# Improving a minibinder against a DUF4253 domain, one variant at a time

The target is a DUF4253 domain-containing protein from bacteria.

Target sequence: MITHDEVMVRSAAADGAYPLLTLDEFFDGNEQEESLAPNQWGFGRPPLAEIVGRLRELERDGAVAWVRVQLHEETFEDSVEDVLAEGIAVCTTLDERVVDERLDAEELQYDGAFAGLVYDEEAFADVLAVPDGYRVLSIVWD

Starting binder sequence: SMREVRELFKEYYTKYQEGKVKDPKKFEELIEEYNKVRLKYKAVRLKFIGKKISRKEFERQSAPILKELLAVLREMKKLL

This is the structural model for those sequences.
């Protein structure tokens, strides 16, 4: 799992913008089950291992250009030492319904995919290229 | 803040899971009440994330919901 210090270094290098993390950067070695959707803790969210397993399957689909983790803004508050995620960004030709069916939105307990990023695009660092015919969809839990 | 609210909830819920609360059935009712109010907070946050309301408006609408969550947490604390 990426460290909070490394996240803050990347953010500082991008004038305070929020880095988009790879699935490996956020999920590999992440033992903090509440780090994704922390406000939903105790109310039925599946384990991180199940969530990332389905996201990696989606990432391997030929209709998906990239998948990234969108950090919760609380990560950047004073005195916070946790790397917290609010949602996932998927660059794809698939529509929202197909993404929700592939991931099984009901089982994963998120609120249906929607177009765009969680915050204004200017809030993020390292916004990846969006190929012709692709768009960015988000899924969120909090 | 919602961060402060959820940290208190996690502390109290953990004691419930350990069997360390008075009147567990009443505590379970308070957990359900917490979740109902939490879902109101989530609905307002989804409007903010969906850019339907500004950050200032999000803070204005969420403030009373956070107070309601704290009120439920105070009732939970009485059962610890």

All structures and binding outcomes described here are computed by a structure prediction model; no assay has measured any of them.

1. The first variant carried a single swap, R38N, in the binder's second helix. In the parent sequence, meaning the best design so far and here the starting one, Arg38 packed against the target's Phe43. The variant was less likely to bind, by the model, so the parent stayed. Asn38 hydrogen-bonded to the backbone of the target's Asn39 but no longer packed on Phe43, and the binder's Ile31 lost its contact with Phe43 too. A likely reason is that asparagine is shorter than arginine and carries no charge.

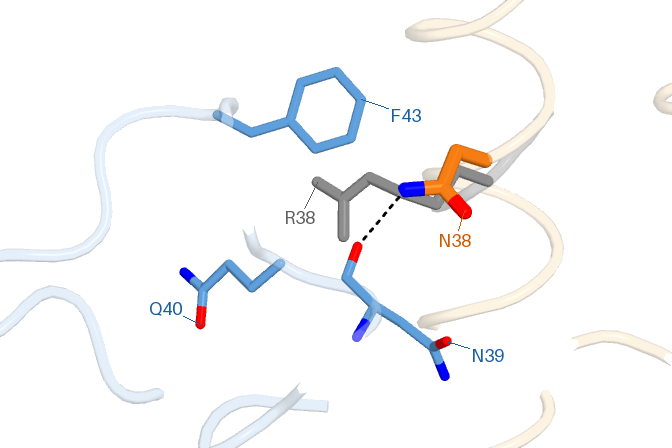
Close-up of R38N, with the old side chain in gray, the new one in orange and the target's Asn39, Gln40 and Phe43 in blue. Throughout, dashed lines are the polar contacts of just the one model drawn; the description keeps to bonds found in a majority of the models.

2. Next came Y34K, also in helix 2, where the binder's Tyr34 lay against the target's Phe43. Predicted affinity fell sharply, and the parent sequence was kept. The model no longer placed the binder reliably, so there were no new contacts to read. Lysine probably suits this spot poorly because it swaps an aromatic ring, a good partner for Phe43, for a flexible charged chain.

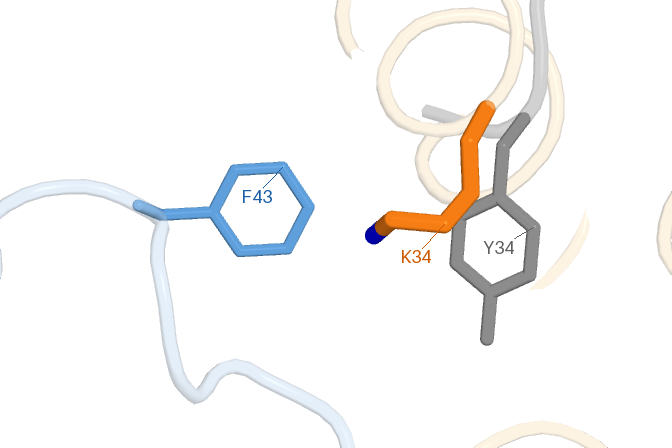
Close-up of Y34K beside the target's Phe43.

3. This variant combined K10T + R45N + L46K. In the parent, Lys10 in helix 1 formed a salt bridge with the target's Glu34 and packed on Trp41. In helix 2, Arg45 bridged Glu73 and Glu86 and hydrogen-bonded to Tyr119, while Leu46 packed on Asp111. The variant was predicted to bind more weakly and was not carried forward. Lys46 gained a salt bridge with Asp111, but Thr10 held no steady contact and Asn45 only grazed Glu86 and Asp142. The binder's Phe9 and Tyr13 also came away from Trp41. Losing two positive charges near target acids may have outweighed the one gained, though the three swaps were never separated.

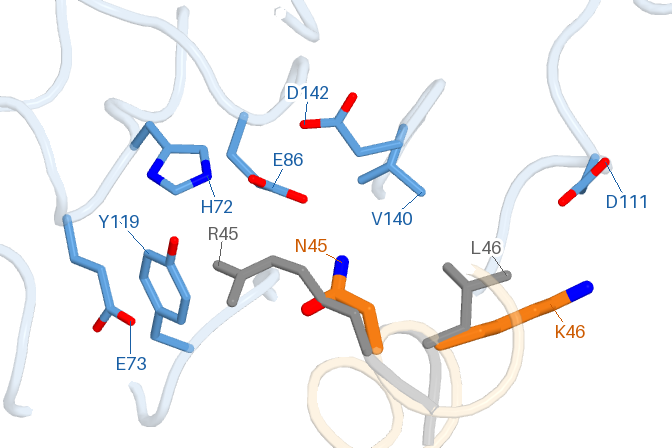
Close-up of R45N and L46K near target residues including Glu73, Glu86, Asp111 and Asp142.

4. R6K + R38V + K42E followed. Arg6, in helix 1, packed on the target's Pro38 and Asn39, hydrogen-bonded to Asn39 and bridged Glu74. Arg38 packed on Phe43. Lys42 formed a salt bridge with Asp111 and a hydrogen bond to the backbone of Trp141. The trio was predicted to weaken binding severely, and the parent remained in place. With no dependable pose, the loss cannot be assigned to one swap. One plausible contributor is K42E, which would set a negative charge near the negative Asp111.

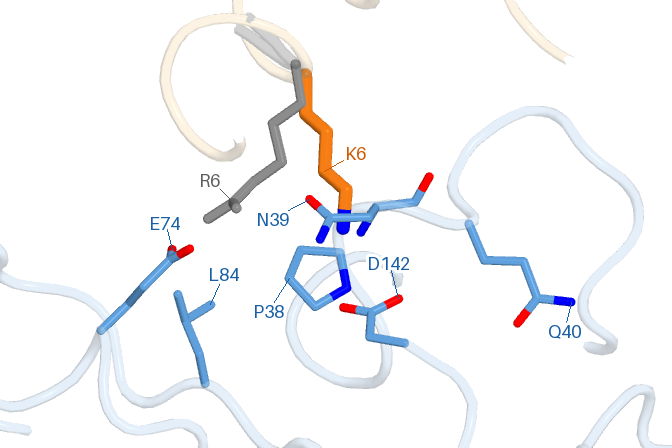
Close-up of R6K, laid onto the parent's pose, near the target's Pro38, Asn39 and Glu74.

5. The next variant joined M2R + N35D + I49T. Met2, near the start of helix 1, packed on the target's Asn39; Asn35 packed on Phe43; and Ile49, late in helix 2, packed on Phe114 and Val118. Predicted affinity was essentially unchanged, so the parent sequence was retained. Arg2 and Asp35 kept their predecessors' partners, whereas Thr49 kept only Val118. Elsewhere, the binder's Leu46 reached Val140, Phe48 reached Tyr119, and Lys51 hydrogen-bonded to the backbone of Tyr119. These small gains may have offset the contact lost at position 49.

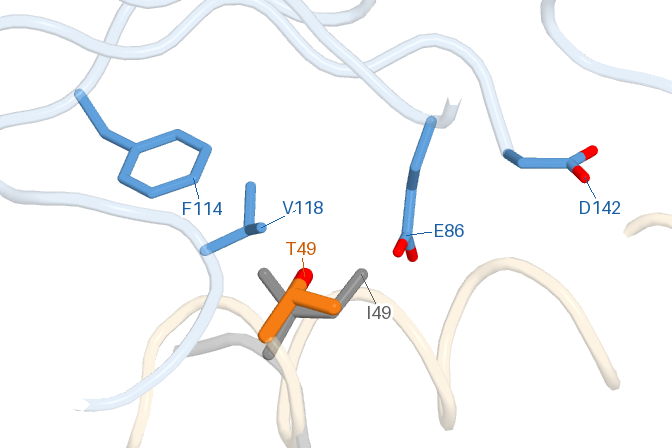
Close-up of I49T near the target's Glu86, Phe114, Val118 and Asp142.

6. R3H + F9H + Y41L changed two positions in helix 1 and one in helix 2. Arg3 packed on the target's Glu74 and Val80 and bridged Glu77; Phe9 packed on Trp41 and Phe43; Tyr41 made only marginal contact with Asn39. By the model, this variant was far less likely to bind, and it was set aside. Its position on the target was too uncertain to interpret. Histidine is smaller than arginine and usually carries less positive charge, which may matter beside Glu74 and Glu77, but the other two swaps could also have contributed.

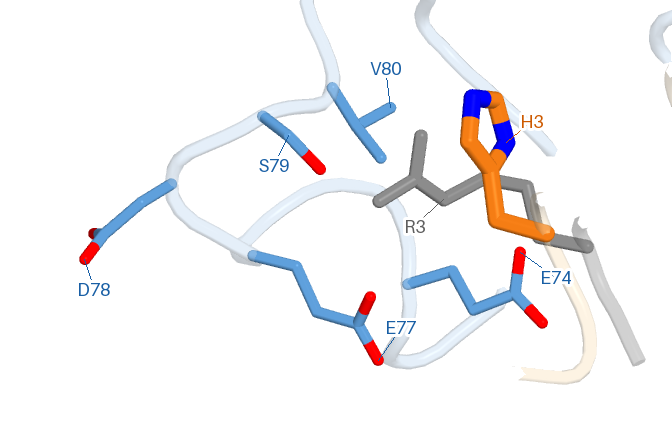
Close-up of R3H near the target's Glu74, Glu77, Asp78 and Val80.

7. R45E was tested alone. Arg45 bridged the target's Glu73 and Glu86 and hydrogen-bonded to Tyr119. The swap was predicted to weaken binding greatly, leaving the parent unchanged. No trustworthy pose emerged. The likely reason is charge: glutamate would put a third negative group beside two target glutamates, turning attraction into repulsion.

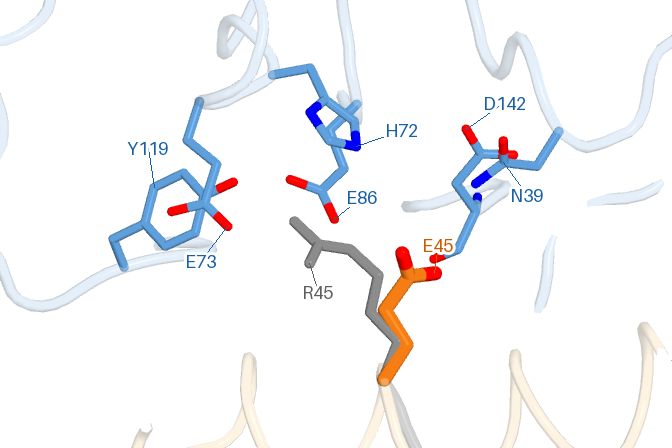
Close-up of R45E, laid onto the parent's pose, near the target's Glu73, Glu86 and Tyr119.

8. K42W was another single swap in helix 2. Lys42 held a salt bridge with the target's Asp111 and a hydrogen bond to the backbone of Trp141. The variant was predicted to bind more tightly and became the new parent sequence. Trp42 hydrogen-bonded to Asp111 and packed on Val140, Trp141 and Asp142. Nearby, the binder's Arg38 now packed on Asn39 and bridged Asp142, and Lys51 bridged Asp120. Tryptophan's large aromatic surface probably repaid the lost charge pair by covering more of the target.

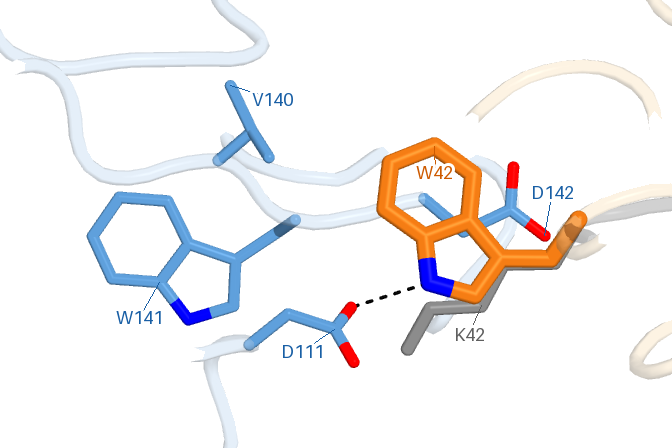
Close-up of K42W near the target's Asp111, Val140, Trp141 and Asp142.

9. Built on that parent, this variant carried M2R + K10H + K51R. Met2 packed on the target's Asn39, and Lys10 bridged Glu34 and packed on Trp41. Lys51, in the loop between helices 2 and 3, packed on Asp120 and formed a salt bridge with it. The trio was expected to enhance affinity and was carried forward. Arg2 still packed on Asn39. His10 packed on Glu34 and Trp41 and hydrogen-bonded to the backbone of Pro38. Arg51 kept the Asp120 bridge, packed on Tyr119 and hydrogen-bonded to the backbone of Leu117, Val118 and Tyr119. Arginine can form more hydrogen bonds than lysine, which may have helped at position 51, though the swaps were not tested apart.

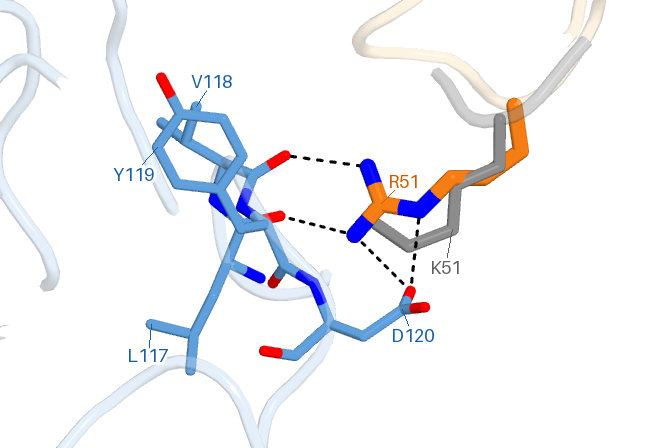
Close-up of K51R near the target's Leu117, Val118, Tyr119 and Asp120.

10. K25E reversed a charge at the start of helix 2, where Lys25 had no steady contact with the target. Predicted affinity stayed about the same, and the parent sequence was kept. Glu25 touched nothing on the target either, so the change in charge probably had too little nearby to act on.

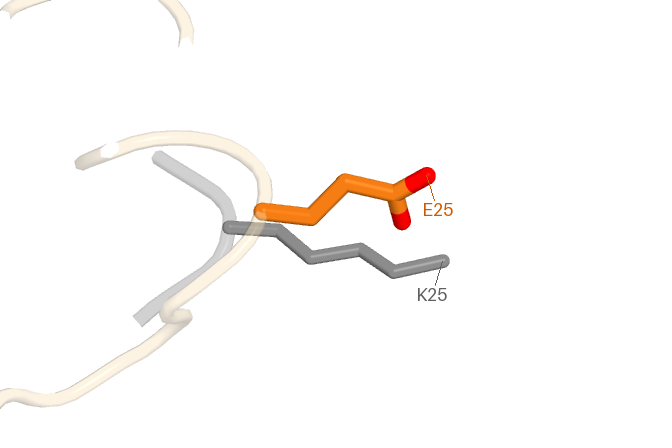
Close-up of K25E, with no target residue close enough to be drawn.

11. K26F + Q61E + S62A altered one residue in helix 2 and two in helix 3. None of the three had a steady target contact in the parent. The model predicted no real change in binding, and the parent was again retained. Phe26, Glu61 and Ala62 also made no steady contact. Distance from the target is the simplest explanation.

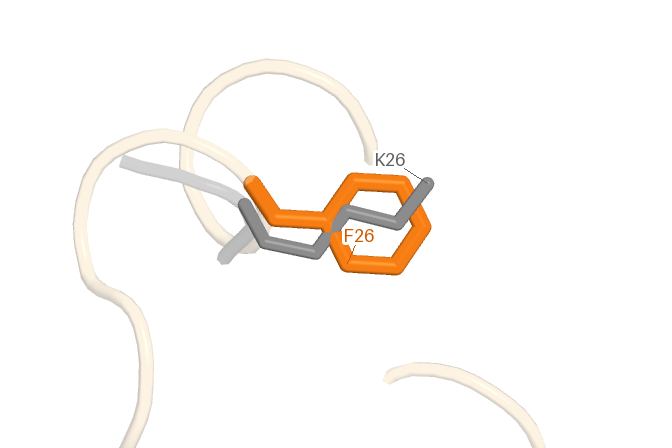
Close-up of K26F, with no target residue close enough to be drawn.

12. R6K + Y41N + R45K came next. Arg6 packed on the target's Pro38 and Asn39, hydrogen-bonded to Asn39 and bridged Glu74. Tyr41 brushed Asn39 and Asp142, while Arg45 bridged Glu73 and Glu86 and hydrogen-bonded to Tyr119. The variant was more likely to bind, by the model, and became the parent. Lys6 kept Pro38 and the Glu74 bridge, Asn41 had no steady contact, and Lys45 kept only the bridge to Glu86. The binder's Arg3 gained packing on Glu74 and a hydrogen bond to the backbone of Asp78, but Arg38 lost Phe43 and the binder's Glu7 sat close to the like-charged Glu74. Both lysines preserved positive charge, yet these mixed contacts do not clearly explain the gain.

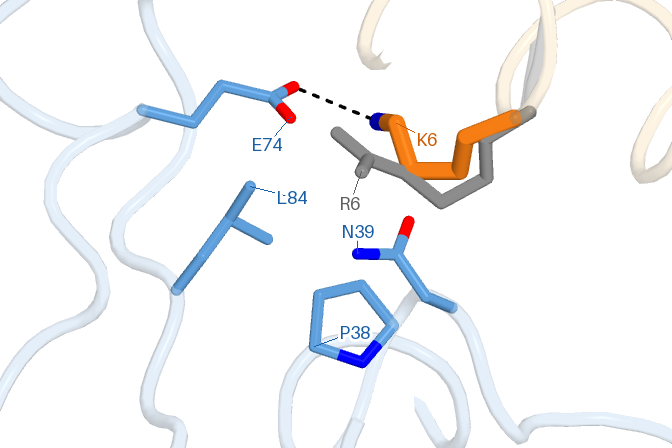
Close-up of R6K near the target's Pro38, Asn39, Glu74 and Leu84.

13. R2T + H10W + K45Q revisited three positions. Arg2 packed on the target's Asn39; His10 packed on Glu34, Pro38 and Trp41 and hydrogen-bonded to the backbone of Pro38; Lys45 bridged Glu86. Predicted affinity dropped steeply, and the parent sequence stood. The model could not settle on a binding pose. Glutamine has no charge to pair with Glu86, which may be part of the cause, but the swaps cannot be told apart.

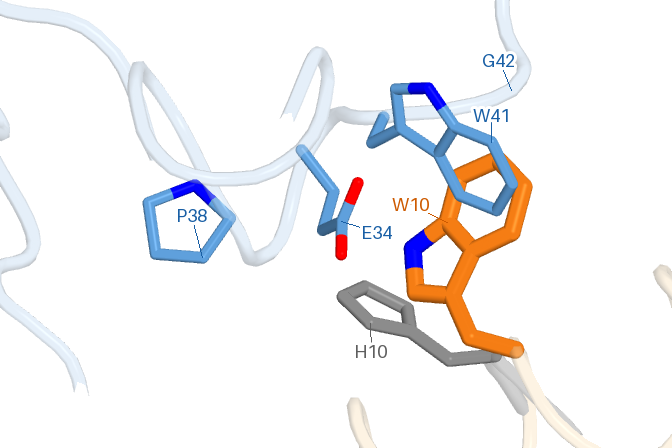
Close-up of H10W, laid onto the parent's pose, near the target's Glu34, Pro38, Trp41 and Gly42.

14. The next set was R3H + F9W + N35T. Arg3 packed on the target's Glu74 and Val80, bridged Glu77 and hydrogen-bonded to the backbone of Asp78. Phe9 and Asn35 both packed on Phe43. This variant was predicted to bind much more weakly and was dropped. Its contacts could not be read with confidence. Weaker positive charge at position 3 may again have contributed, with the other two swaps equally open to suspicion.

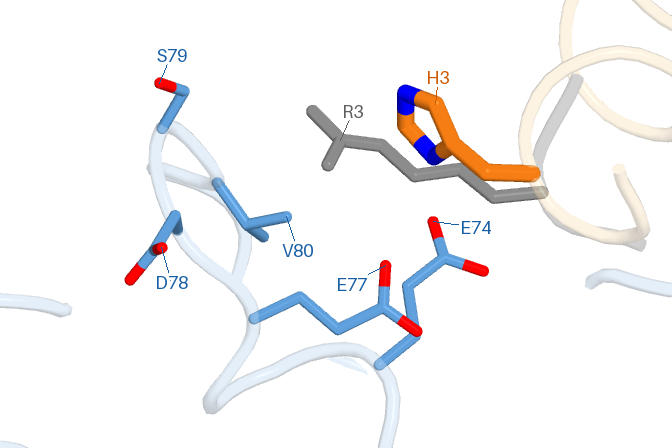
Close-up of R3H, laid onto the parent's pose, near the target's Glu74, Glu77, Asp78 and Val80.

15. R2K + R3E + R55D changed three arginines. Arg2 packed on the target's Asn39, Arg3 made the contacts just described, and Arg55 in helix 3 bridged Glu73. The combination was expected to reduce affinity drastically, so the parent was unchanged. No firm pose was found. Two of the swaps replaced positive side chains with negative ones near target glutamates, and repulsion there is a reasonable suspect.

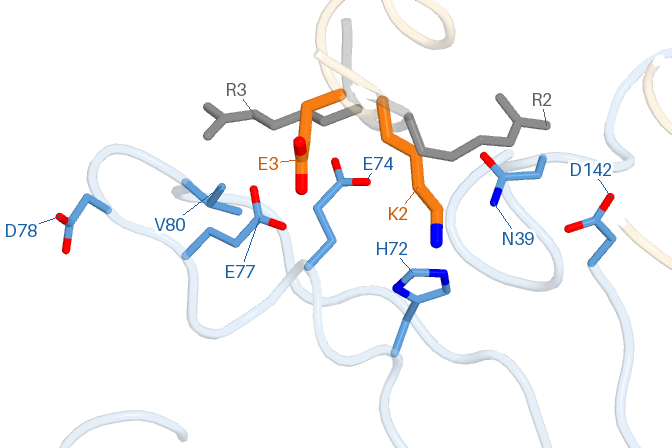
Close-up of R3E and R2K, laid onto the parent's pose, near target residues including Asn39, Glu74, Glu77 and Asp78.

16. R2W + F9I + I49N followed. Arg2 packed on the target's Asn39, Phe9 on Phe43, and Ile49 on Phe114, Val118 and Val140. By the model, binding became far less likely, and the parent was kept. The predicted placement was again unreliable. Asparagine is polar and fits poorly among three oily target residues, so I49N may have contributed, though nothing isolates it.

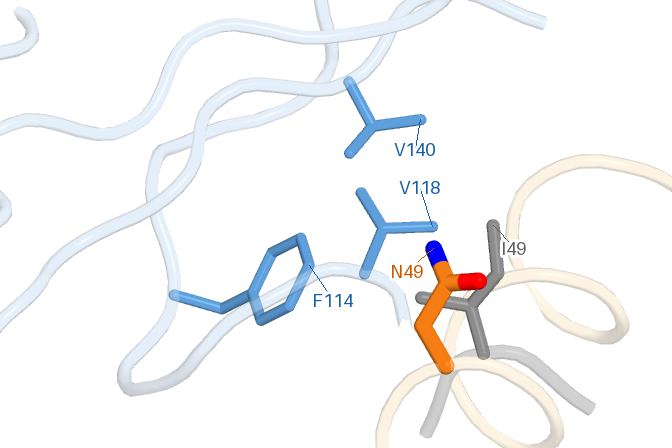
Close-up of I49N near the target's Phe114, Val118 and Val140.

17. R38Q returned to position 38 as a lone swap. In this parent, Arg38 packed on the target's Gln40 and formed a salt bridge with Asp142. Predicted affinity fell heavily, and the swap was not adopted. There was no clear pose to inspect. Glutamine is uncharged and cannot keep the salt bridge, which probably accounts for at least part of the loss.

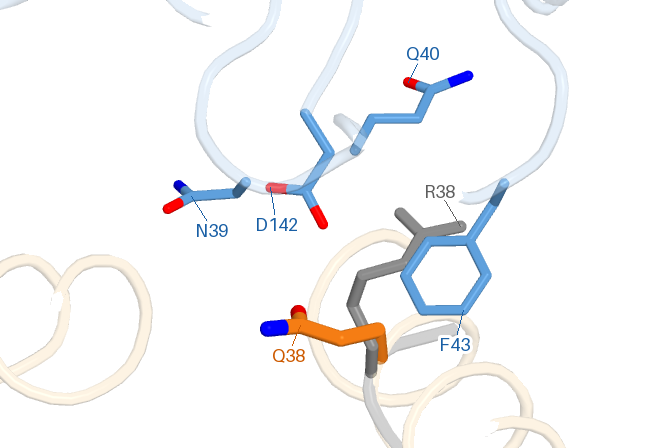
Close-up of R38Q, laid onto the parent's pose, near the target's Asn39, Gln40, Phe43 and Asp142.

18. N35G + L46S + I49Y altered three positions in helix 2. Asn35 packed on the target's Phe43, Leu46 lightly touched Asp111 and Val140, and Ile49 packed on Phe114, Val118 and Val140. The variant was predicted to weaken binding severely, and the parent sequence held. Without a reliable pose, the contacts cannot show which swap did the damage. Glycine and serine offer less side chain for packing, while tyrosine may be too bulky for isoleucine's place.

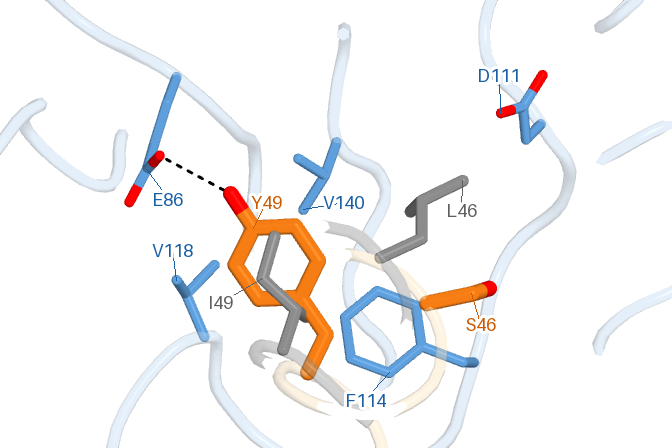
Close-up of I49Y and L46S near target residues including Asp111, Phe114, Val118 and Val140.

The overall best was the variant from paragraph 12, predicted to bind far better than the starting design and with a confidently modelled interface. It carried M2R + R6K + K10H + Y41N + K42W + R45K + K51R.

Final binder sequence: SRREVKELFHEYYTKYQEGKVKDPKKFEELIEEYNKVRLKNWAVKLKFIGRKISRKEFERQSAPILKELLAVLREMKKLL

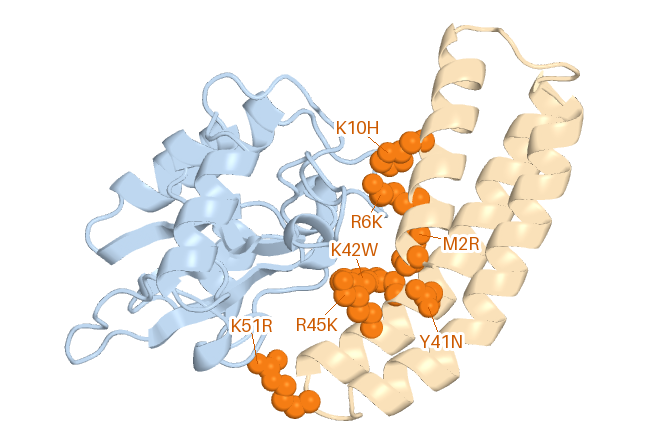
The whole final complex, with the target in pale blue, the binder in pale orange and the side chains that differ from the start as orange spheres.

What does this target want from a binder? Above all, the predictions favor positive charge facing its acidic residues. Position 38 gives strong evidence: arginine was predicted to do better than either asparagine or glutamine when each was tested alone. At position 45, glutamate alone was heavily disfavored, while lysine belonged to a favored trio. Arg3, Arg51 and Arg55 fit the same pattern beside Glu77, Asp120 and Glu73, though their swaps were tested only in groups.

The second need is for aromatic and oily surface. Tyr34 against Phe43 and Trp42 against Val140 and Trp141 are each supported by a single swap. Phe9 and Ile49 look worth keeping, but more tentatively: every change to Phe9 came in a losing group, and threonine at position 49 was tolerated in one trio while asparagine and tyrosine appeared in losing ones.

Other positions remain less settled. His10 and Lys6 were carried forward in favored groups, but their own effects are unknown, as is the best choice at positions 2, 35, 41 and 46. Swaps at positions 25, 26, 61 and 62, away from the interface, left the prediction about the same.

The predictions therefore advise against placing acids near the target's glutamates, removing the charge at position 38, or giving up the aromatic ring at position 34. They also favor testing swaps singly wherever a group leaves the cause unclear.